The target is a type II toxin-antitoxin system HicB family antitoxin.

Target sequence: MKRNANYESENLVLSVPFIVKKTKKSYIAECLDLNIVTQGRTLKEAKENITEAINLHMKSASKLGILDNELEKLGVVRKKNKLEIPDSEIVRAPIRIPIS

Starting minibinder sequence: MTLYEKAKEIFDAALEELLERLSRDPFGLFDPGEAGISEEFLAHLLNQLVSVYGVLLAEAEDAGEDPEEVERMREHYKYLRKKVKEAIEAQDQ

Predicted structure:
């Protein structure tokens, strides 16, 4: 067996999307796929906080042997022992709303 | 009781219970019980606890609550995040 069960030989690097919104006086970062939310006093703080929370979540999932379940929430699937990232993107789209 | 005092009482109690369960069975799934909660691993539930608190903190700040109370909530939010991080990292033996 080439893989080591003790957590040390391989790392997976993913781009995990999250949205940061300004409230009246705060910043709220949301990773909708994992249902993780953080608050920051600044944009930078909110981004740092959610990055930390996402990392802790995924590390714990890996240690518990349920990483594939959590990867599936991010749209990553395992086929033939390979991980495939879906062809997806985050977009903003114009809409027209009557306001007067 | 103030918003901070209510939040502290509720969230510290929930934190203690989740941490106690984690120390007994770090690989166990959260028992759904009568609430019908989906099977979720304890580290996710710890992150959810912190998530809800962060939203409460943002709401308190937006509502113009007493600045000293908001600052107490902010320090408590940092405390909760630290405790969750430490607990999850302690499983890394």
């Amino acid at each position: 067996m080439k893989r080591n069960a003790n957590y040390e030989s391989e790392n997976l690097v993913l781009s995990v999307p999250f949205i940061v919104k300004k409230t009246k006086k705060s910043y709220i970062a949301e990773c909708l796929d994992l249902n993780i939310v953080t608050q920051g006093r600044t944009l930078k703080e909110a981004k740092e906080n959610i990055t930390e929370a996402i990392n802790l979540h995924m590390k714990s999932a890996s240690k518990l042997g349920i990483l594939d379940n959590e990867l599936e929430k991010l749209g990553v699937v395992r086929k033939k022992n390979k991980l495939e990232i879906p062809d997806s993107e985050i977009v903003r789209a114009p809409i027209r709303i009557p306001i007067s | 009781m103030t918003l901070y005092e209510k939040a502290k009482e509720i969230f510290d109690a929930a934190l203690e219970e989740l941490l106690e369960r984690l120390s007994r069975d770090p690989f166990g799934l959260f028992d759904p019980g009568e609430a019908g909660i989906s099977e979720e691993f304890l580290a996710h539930l710890l992150n959810q606890l912190v998530s809800v608190y962060g939203v409460l903190l943002a709401e308190a700040e937006d509502a113009g609550e007493d600045p000293e109370e908001v600052e107490r909530m902010r320090e408590h939010y940092k405390y909760l995040r630290k405790k969750v991080k430490e607990a999850i990292e302690a499983q890394d033996q």

All structures and outcomes here are computed predictions, untested by experiment.

## Design 1

Under E61H, D62H and K85E, predicted affinity falls far below that of the starting baseline. In the binder's second helix, Glu61 originally hydrogen-bonds to target Ser26, and Asp62 to target Thr23 and the backbone of Lys24 and Lys25. Lys85, in its third helix, forms a salt bridge with target Glu52. The variant has no reliable placement. Disrupted hydrogen bonds and charge repulsion may both contribute.

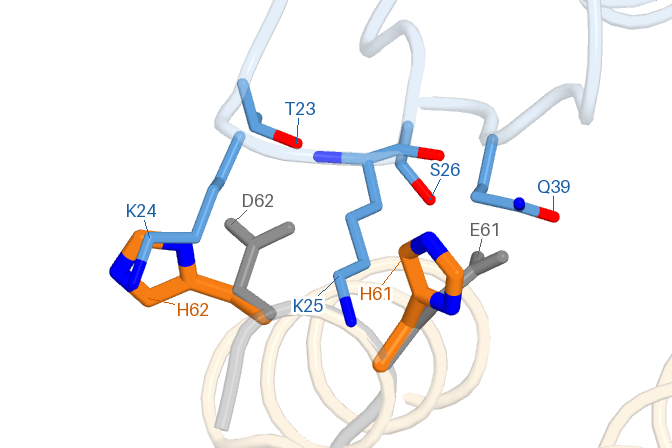
D62H and E61H overlaid on the baseline pose near target Thr23 to Ser26 and Gln39, with old side chains gray, new ones orange and target residues blue. In every panel, a dashed line is a polar contact in that particular model; some don't hold up in repeat predictions, and the text doesn't count them.

## Design 2

Put simply, S51N is predicted to make the binder stick much less tightly. Binder Ser51, in the second helix, rests against target Val37 and hydrogen-bonds to its backbone. Asparagine yields no dependable complex, perhaps because its larger amide cannot fit so close to the target strand.

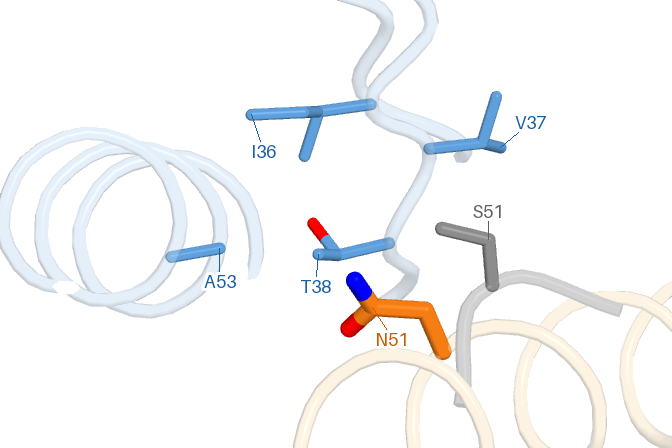
S51N beside target Ile36, Val37, Thr38 and Ala53.

## Design 3

A43L, in the binder's second helix, disfavors binding in the model. The alanine only grazes target Ser60, and with leucine the binding position becomes uncertain. Crowding is possible, but so faint a contact explains little.

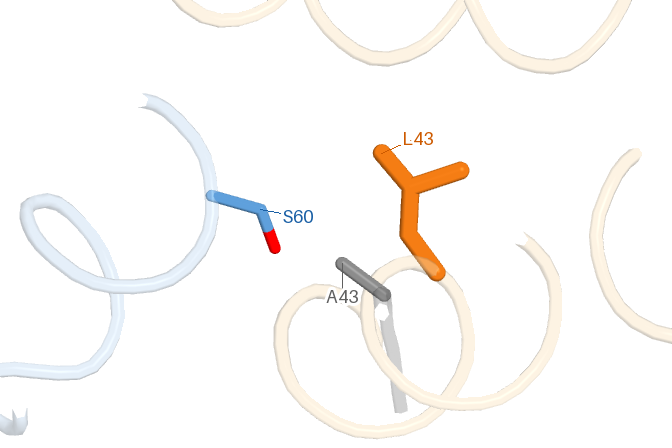
A43L beside target Ser60.

## Design 4

Relative to the baseline, Y77R is expected to bind far worse. Binder Tyr77, in the third helix, lies against target Gln39 and hydrogen-bonds to its backbone. The variant cannot be placed reliably. A flexible, charged arginine probably replaces neither the flat ring nor the hydroxyl it positions.

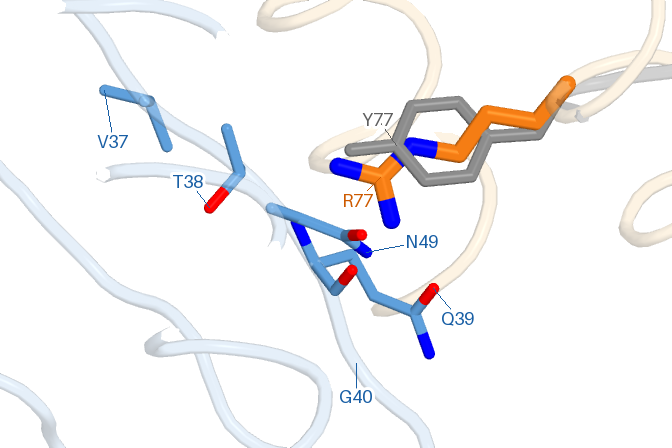
Y77R overlaid on the baseline pose near target Val37 to Gly40 and Asn49.

## Design 5

D62E registers as a predicted worse binder. Binder Asp62 hydrogen-bonds into the target loop at Thr23 to Lys25, whereas glutamate leaves the complex poorly defined. Charge is conserved, which suggests that the loop needs the carboxylate at aspartate's shorter reach.

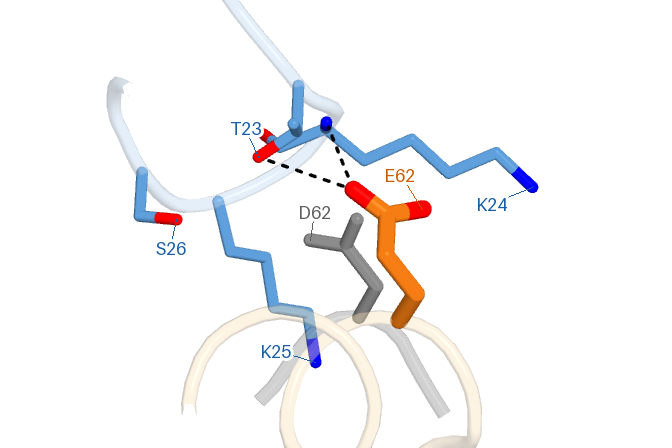
D62E beside target Thr23, Lys24, Lys25 and Ser26.

## Design 6

The F27K variant is predicted to bind about equally well. Either side chain in this binder loop only brushes target Leu64, so little seems at stake. Binder Phe41 gains packing with target Ser60, while binder Arg81 loses packing with target Asn49. The substitution is not kept.

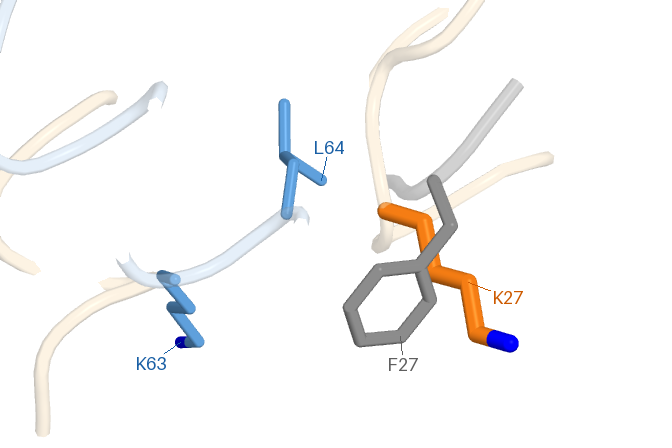
F27K beside target Lys63 and Leu64.

## Design 7

Under L3S, computed affinity moves upward. Neither leucine nor serine at this site in the binder's first helix keeps contact with the target. Elsewhere, binder His44 gains a hydrogen bond to target Ser60 and packs against Ser60 and Ala61. The effect appears indirect, by a route the contacts do not reveal. L3S enters the baseline.

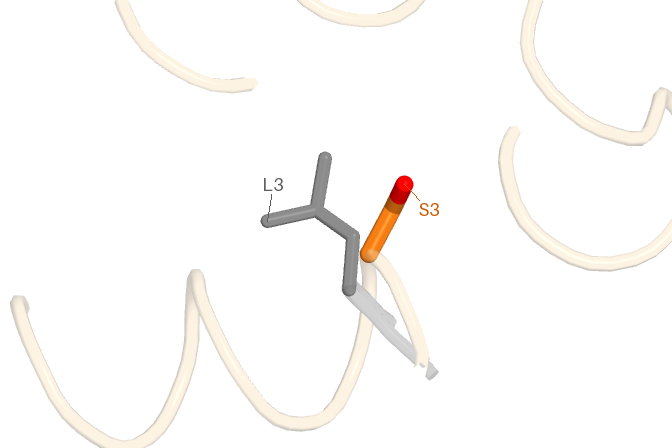
L3S, with no target residue near enough to draw.

## Design 8

Together, N47I, E89P and D92W make the modelled binder hold much less tightly. In the baseline, second-helix Asn47 hydrogen-bonds to the backbone of target Ala53, third-helix Glu89 leans on target Leu56, and loop residue Asp92 forms salt bridges with target Lys59 and Lys63. No trustworthy arrangement emerges for the variant. Isoleucine lacks a hydrogen-bonding side chain, proline can distort a helix and tryptophan has no charge, so any of them could be responsible.

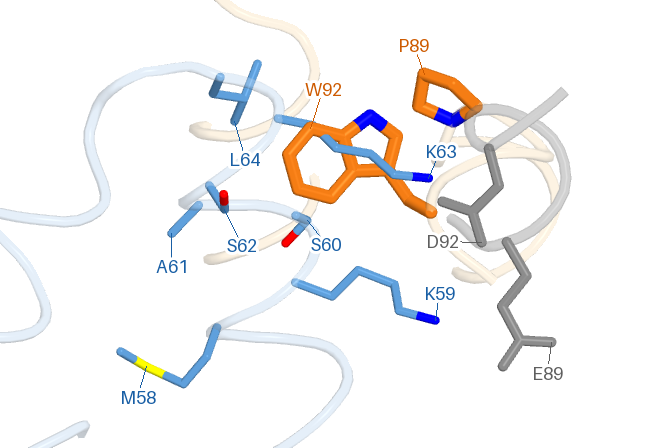
D92W and E89P overlaid on the baseline pose near target Met58 to Leu64.

## Design 9

F41A, E89D and D92K have a neutral combined influence on predicted binding. The binder's loop position 41 largely withdraws from target Leu64, and position 92 gives up its salt bridges. Binder Gln48 and Lys85 also lose their bonds to target Leu34 and Glu52, respectively. In possible compensation, binder position 89 trades packing against target Leu56 for a salt bridge with Lys59, and the backbone of binder Gln91 hydrogen-bonds to target Lys63. The baseline stays.

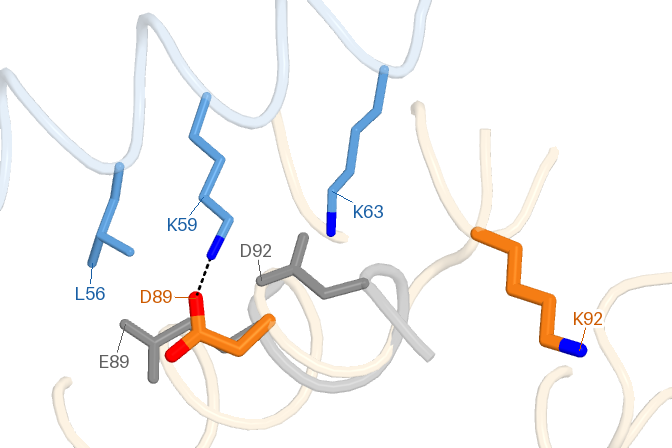
E89D and D92K beside target Leu56, Lys59 and Lys63.

## Design 10

Compared with the baseline, R81K is expected to bind worse. Binder Arg81, in the third helix, packs against and hydrogen-bonds to target Asn49 while pairing with Glu52. Lysine retains only the hydrogen bond, and binder Gln48 and Ile88 lose their own hydrogen bonds to the target. Arginine's broad guanidinium apparently spans partners that a single amine cannot.

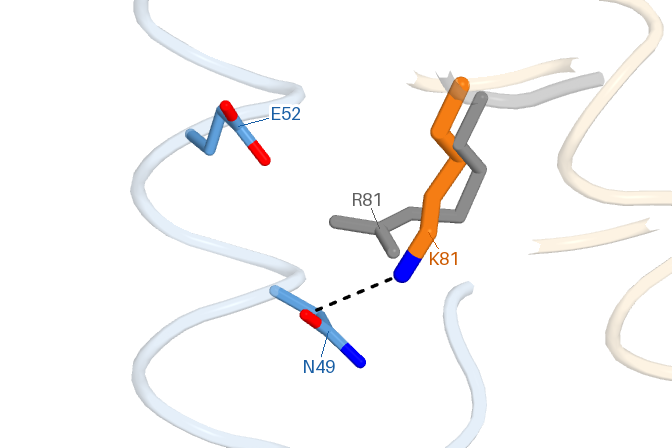
R81K beside target Asn49 and Glu52.

## Design 11

A58I comes out as a far worse binder in the prediction. Binder Ala58, in the second helix, sits against target Ile28, and isoleucine leaves no credible bound position. The site probably has room for a methyl group but not a branched side chain.

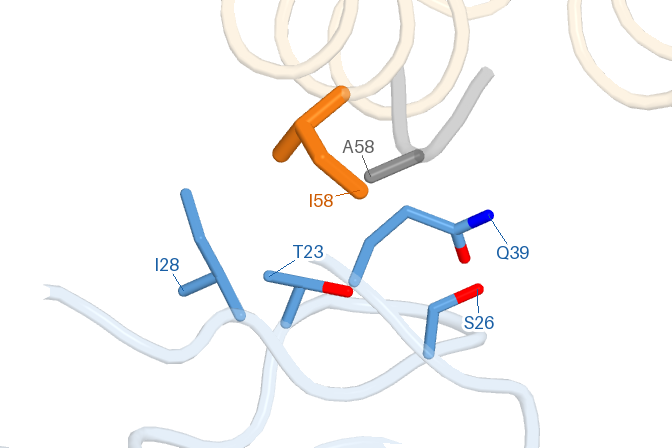
A58I beside target Thr23, Ser26, Ile28 and Gln39.

## Design 12

The variant with D62Y, K85W and D92W is predicted to bind far worse. Aromatic rings replace the binder's charged groups that engage the target's Thr23 loop, Glu52, and Lys59 and Lys63, respectively. The new contacts are uncertain. Lost polar pairing and added bulk are plausible causes, though the substitutions cannot be separated.

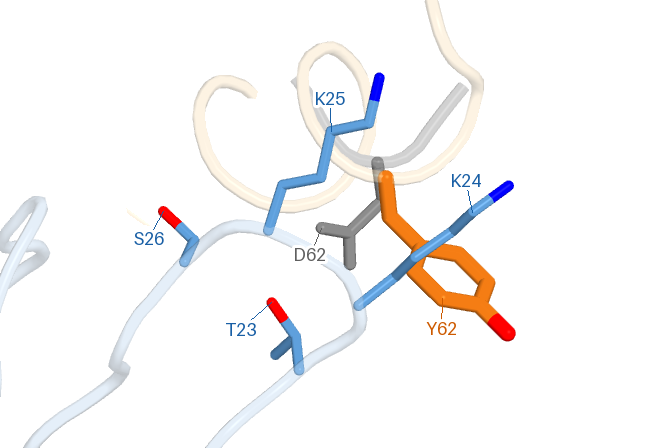
D62Y overlaid on the baseline pose near target Thr23 to Ser26.

## Design 13

Under L57F, E61L and R74A, modelled affinity drops sharply. In the baseline, second-helix Leu57 meets target Gln39, Glu61 engages target Lys25 and Ser26, and third-helix Arg74 lies against target Arg41 despite their like charges. The variant lacks a reliable placement. Any relief from repulsion seems outweighed by the changes in packing and hydrogen bonding.

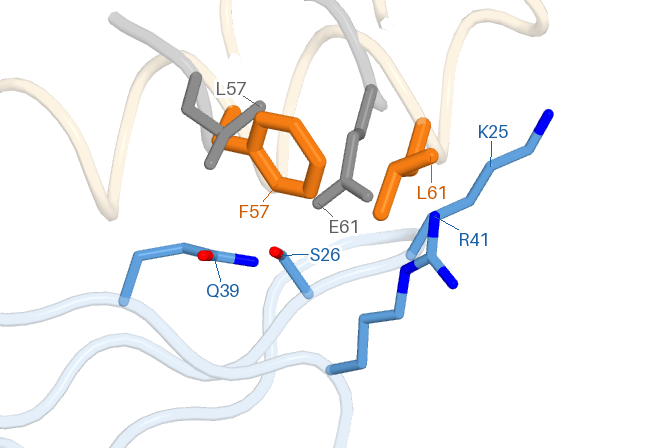
E61L and L57F overlaid on the baseline pose near target Lys25, Ser26, Gln39 and Arg41.

## Design 14

In short, E61M, R81N and E89D are predicted to loosen the binder's hold. Binder Met61 lacks the hydrogen bond to target Ser26, and binder Asn81 falls short of target Asn49 and Glu52. Binder Gln48, Lys85 and Ile88 also lose polar contacts. Binder Asp89 again pairs with target Lys59, apparently too little to compensate.

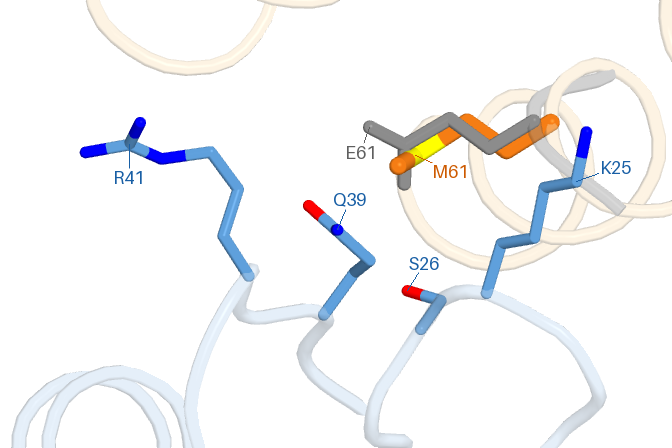
E61M beside target Lys25, Ser26, Gln39 and Arg41.

## Design 15

S51N, now on the L3S baseline, disfavors computed binding. Asparagine loses serine's hydrogen bond to target Val37 and only skims the strand. Binder Asn47 and Gln48 lose their bonds to the target backbone, and binder Leu57 leaves target Gln39. Binder Glu40 and Ala58 gain packing against target Lys63 and Gln39, respectively. This pattern suggests that the larger side chain displaces the second helix.

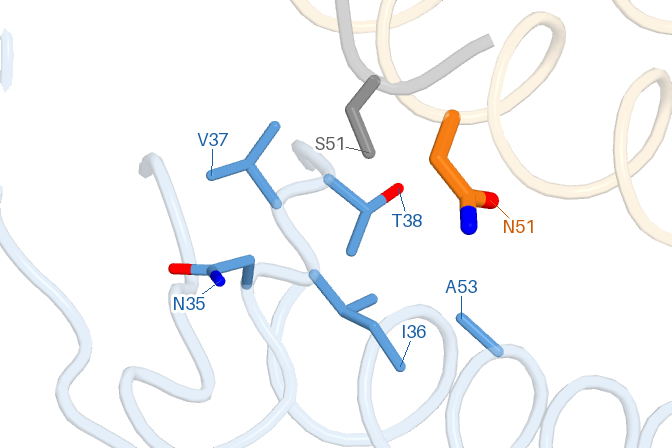
S51N beside target Asn35 to Thr38 and Ala53.

## Design 16

Against the baseline, N47A is expected to bind far worse. Alanine cannot reproduce the hydrogen bond from binder Asn47 to the backbone of target Ala53, and no well-defined complex results. This single substitution points to the amide as an anchor.

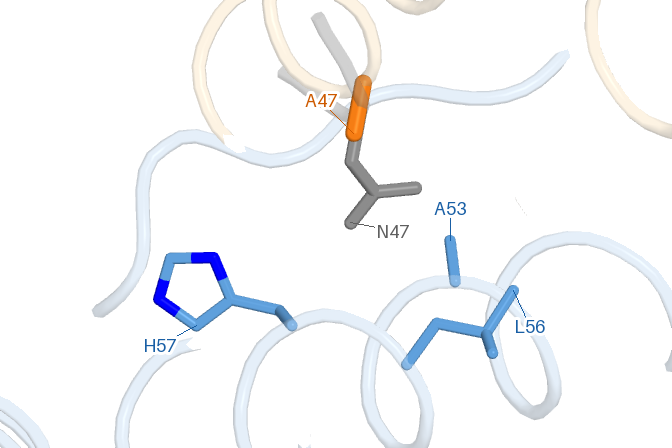
N47A beside target Ala53, Leu56 and His57.

## Design 17

N47Q, E61A and Q91L together give a predicted better binder. Binder Gln47 preserves the amide and its bond to target Ala53. In the binder's terminal loop, Leu91 settles against target Ser60 and Lys63, where glutamine only grazed Lys63. Binder Ala61 gives up the bond to target Ser26, which therefore seems dispensable here.

Elsewhere, binder Phe27 and Phe41 gain packing with target Leu64 and Ile66, respectively, and the backbone of binder Glu89 bonds to target Lys63. Binder His44 releases target Ser60 and Ala61. No substitution can be credited alone, and all three join the baseline.

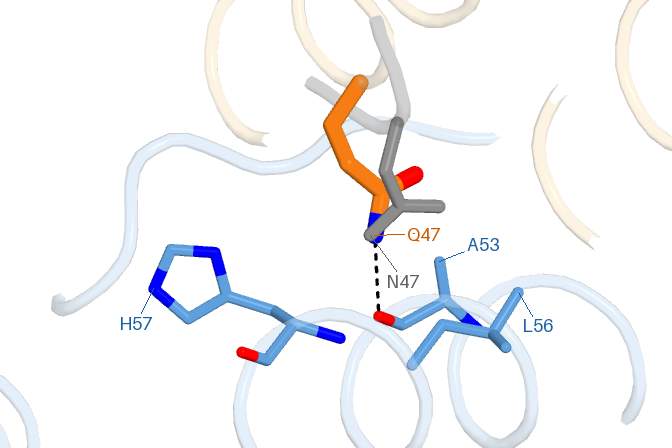
N47Q beside target Ala53, Leu56 and His57.

## Design 18

The L42E variant binds the target better in the model. Neither residue at this site in the binder's second helix makes lasting target contact, but binder Pro26 now meets target Leu64, and binder Phe27 reaches target Ile66. Glutamate often suits the start of a helix and may help position the preceding loop, although the contacts do not establish this. L42E is kept.

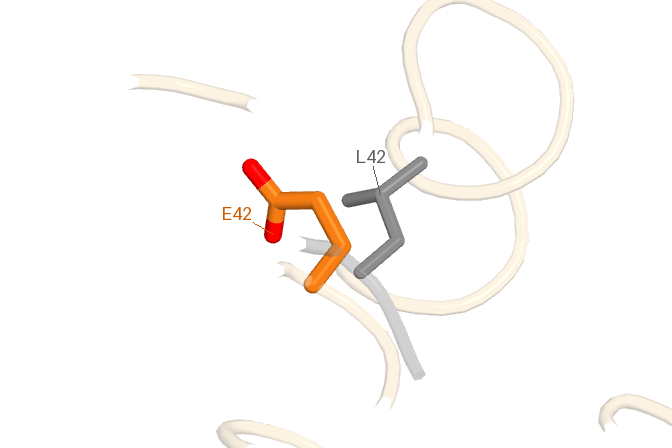
L42E, with no target residue near enough to draw.

## Best design and what the predictions favor

Design 18 is the best overall, carrying L3S, L42E, N47Q, E61A and Q91L, and is predicted to bind far better than the start.

Final sequence: MTSYEKAKEIFDAALEELLERLSRDPFGLFDPGEAGISEEFEAHLLQQLVSVYGVLLAEAADAGEDPEEVERMREHYKYLRKKVKEAIEALDQ

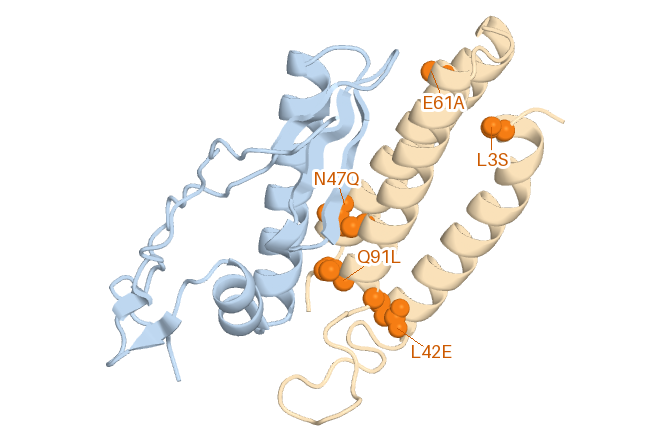
The whole final complex, with the target pale blue, the binder pale orange and side chains that differ from the start as orange spheres.

The predictions favor closely fitted hydrogen bonds to the target's backbone. On the binder, that means an amide at position 47 for target Ala53, a small serine at 51 for target Val37, aspartate at 62 for the target's Thr23 to Lys25 loop, and tyrosine at 77 for target Gln39. They also favor alanine at 58 against target Ile28, and arginine at 81 across target Asn49 and Glu52.

At the edge of the interface, the best model covers target Leu64 and Ile66 with nonpolar binder residues Pro26, Phe27, Phe30 and Phe41, and sets binder Leu91 against target Ser60 and Lys63. This region appears more tolerant of change. Polar residues at binder positions 3 and 42 help without touching the target.

The predictions argue against adding bulk at binder positions 43, 51 or 58, removing the amide at 47, or replacing the tyrosine at 77 with arginine. Even D62E and R81K, which conserve charge, weaken predicted binding, so these sites appear to need a particular length and shape as well.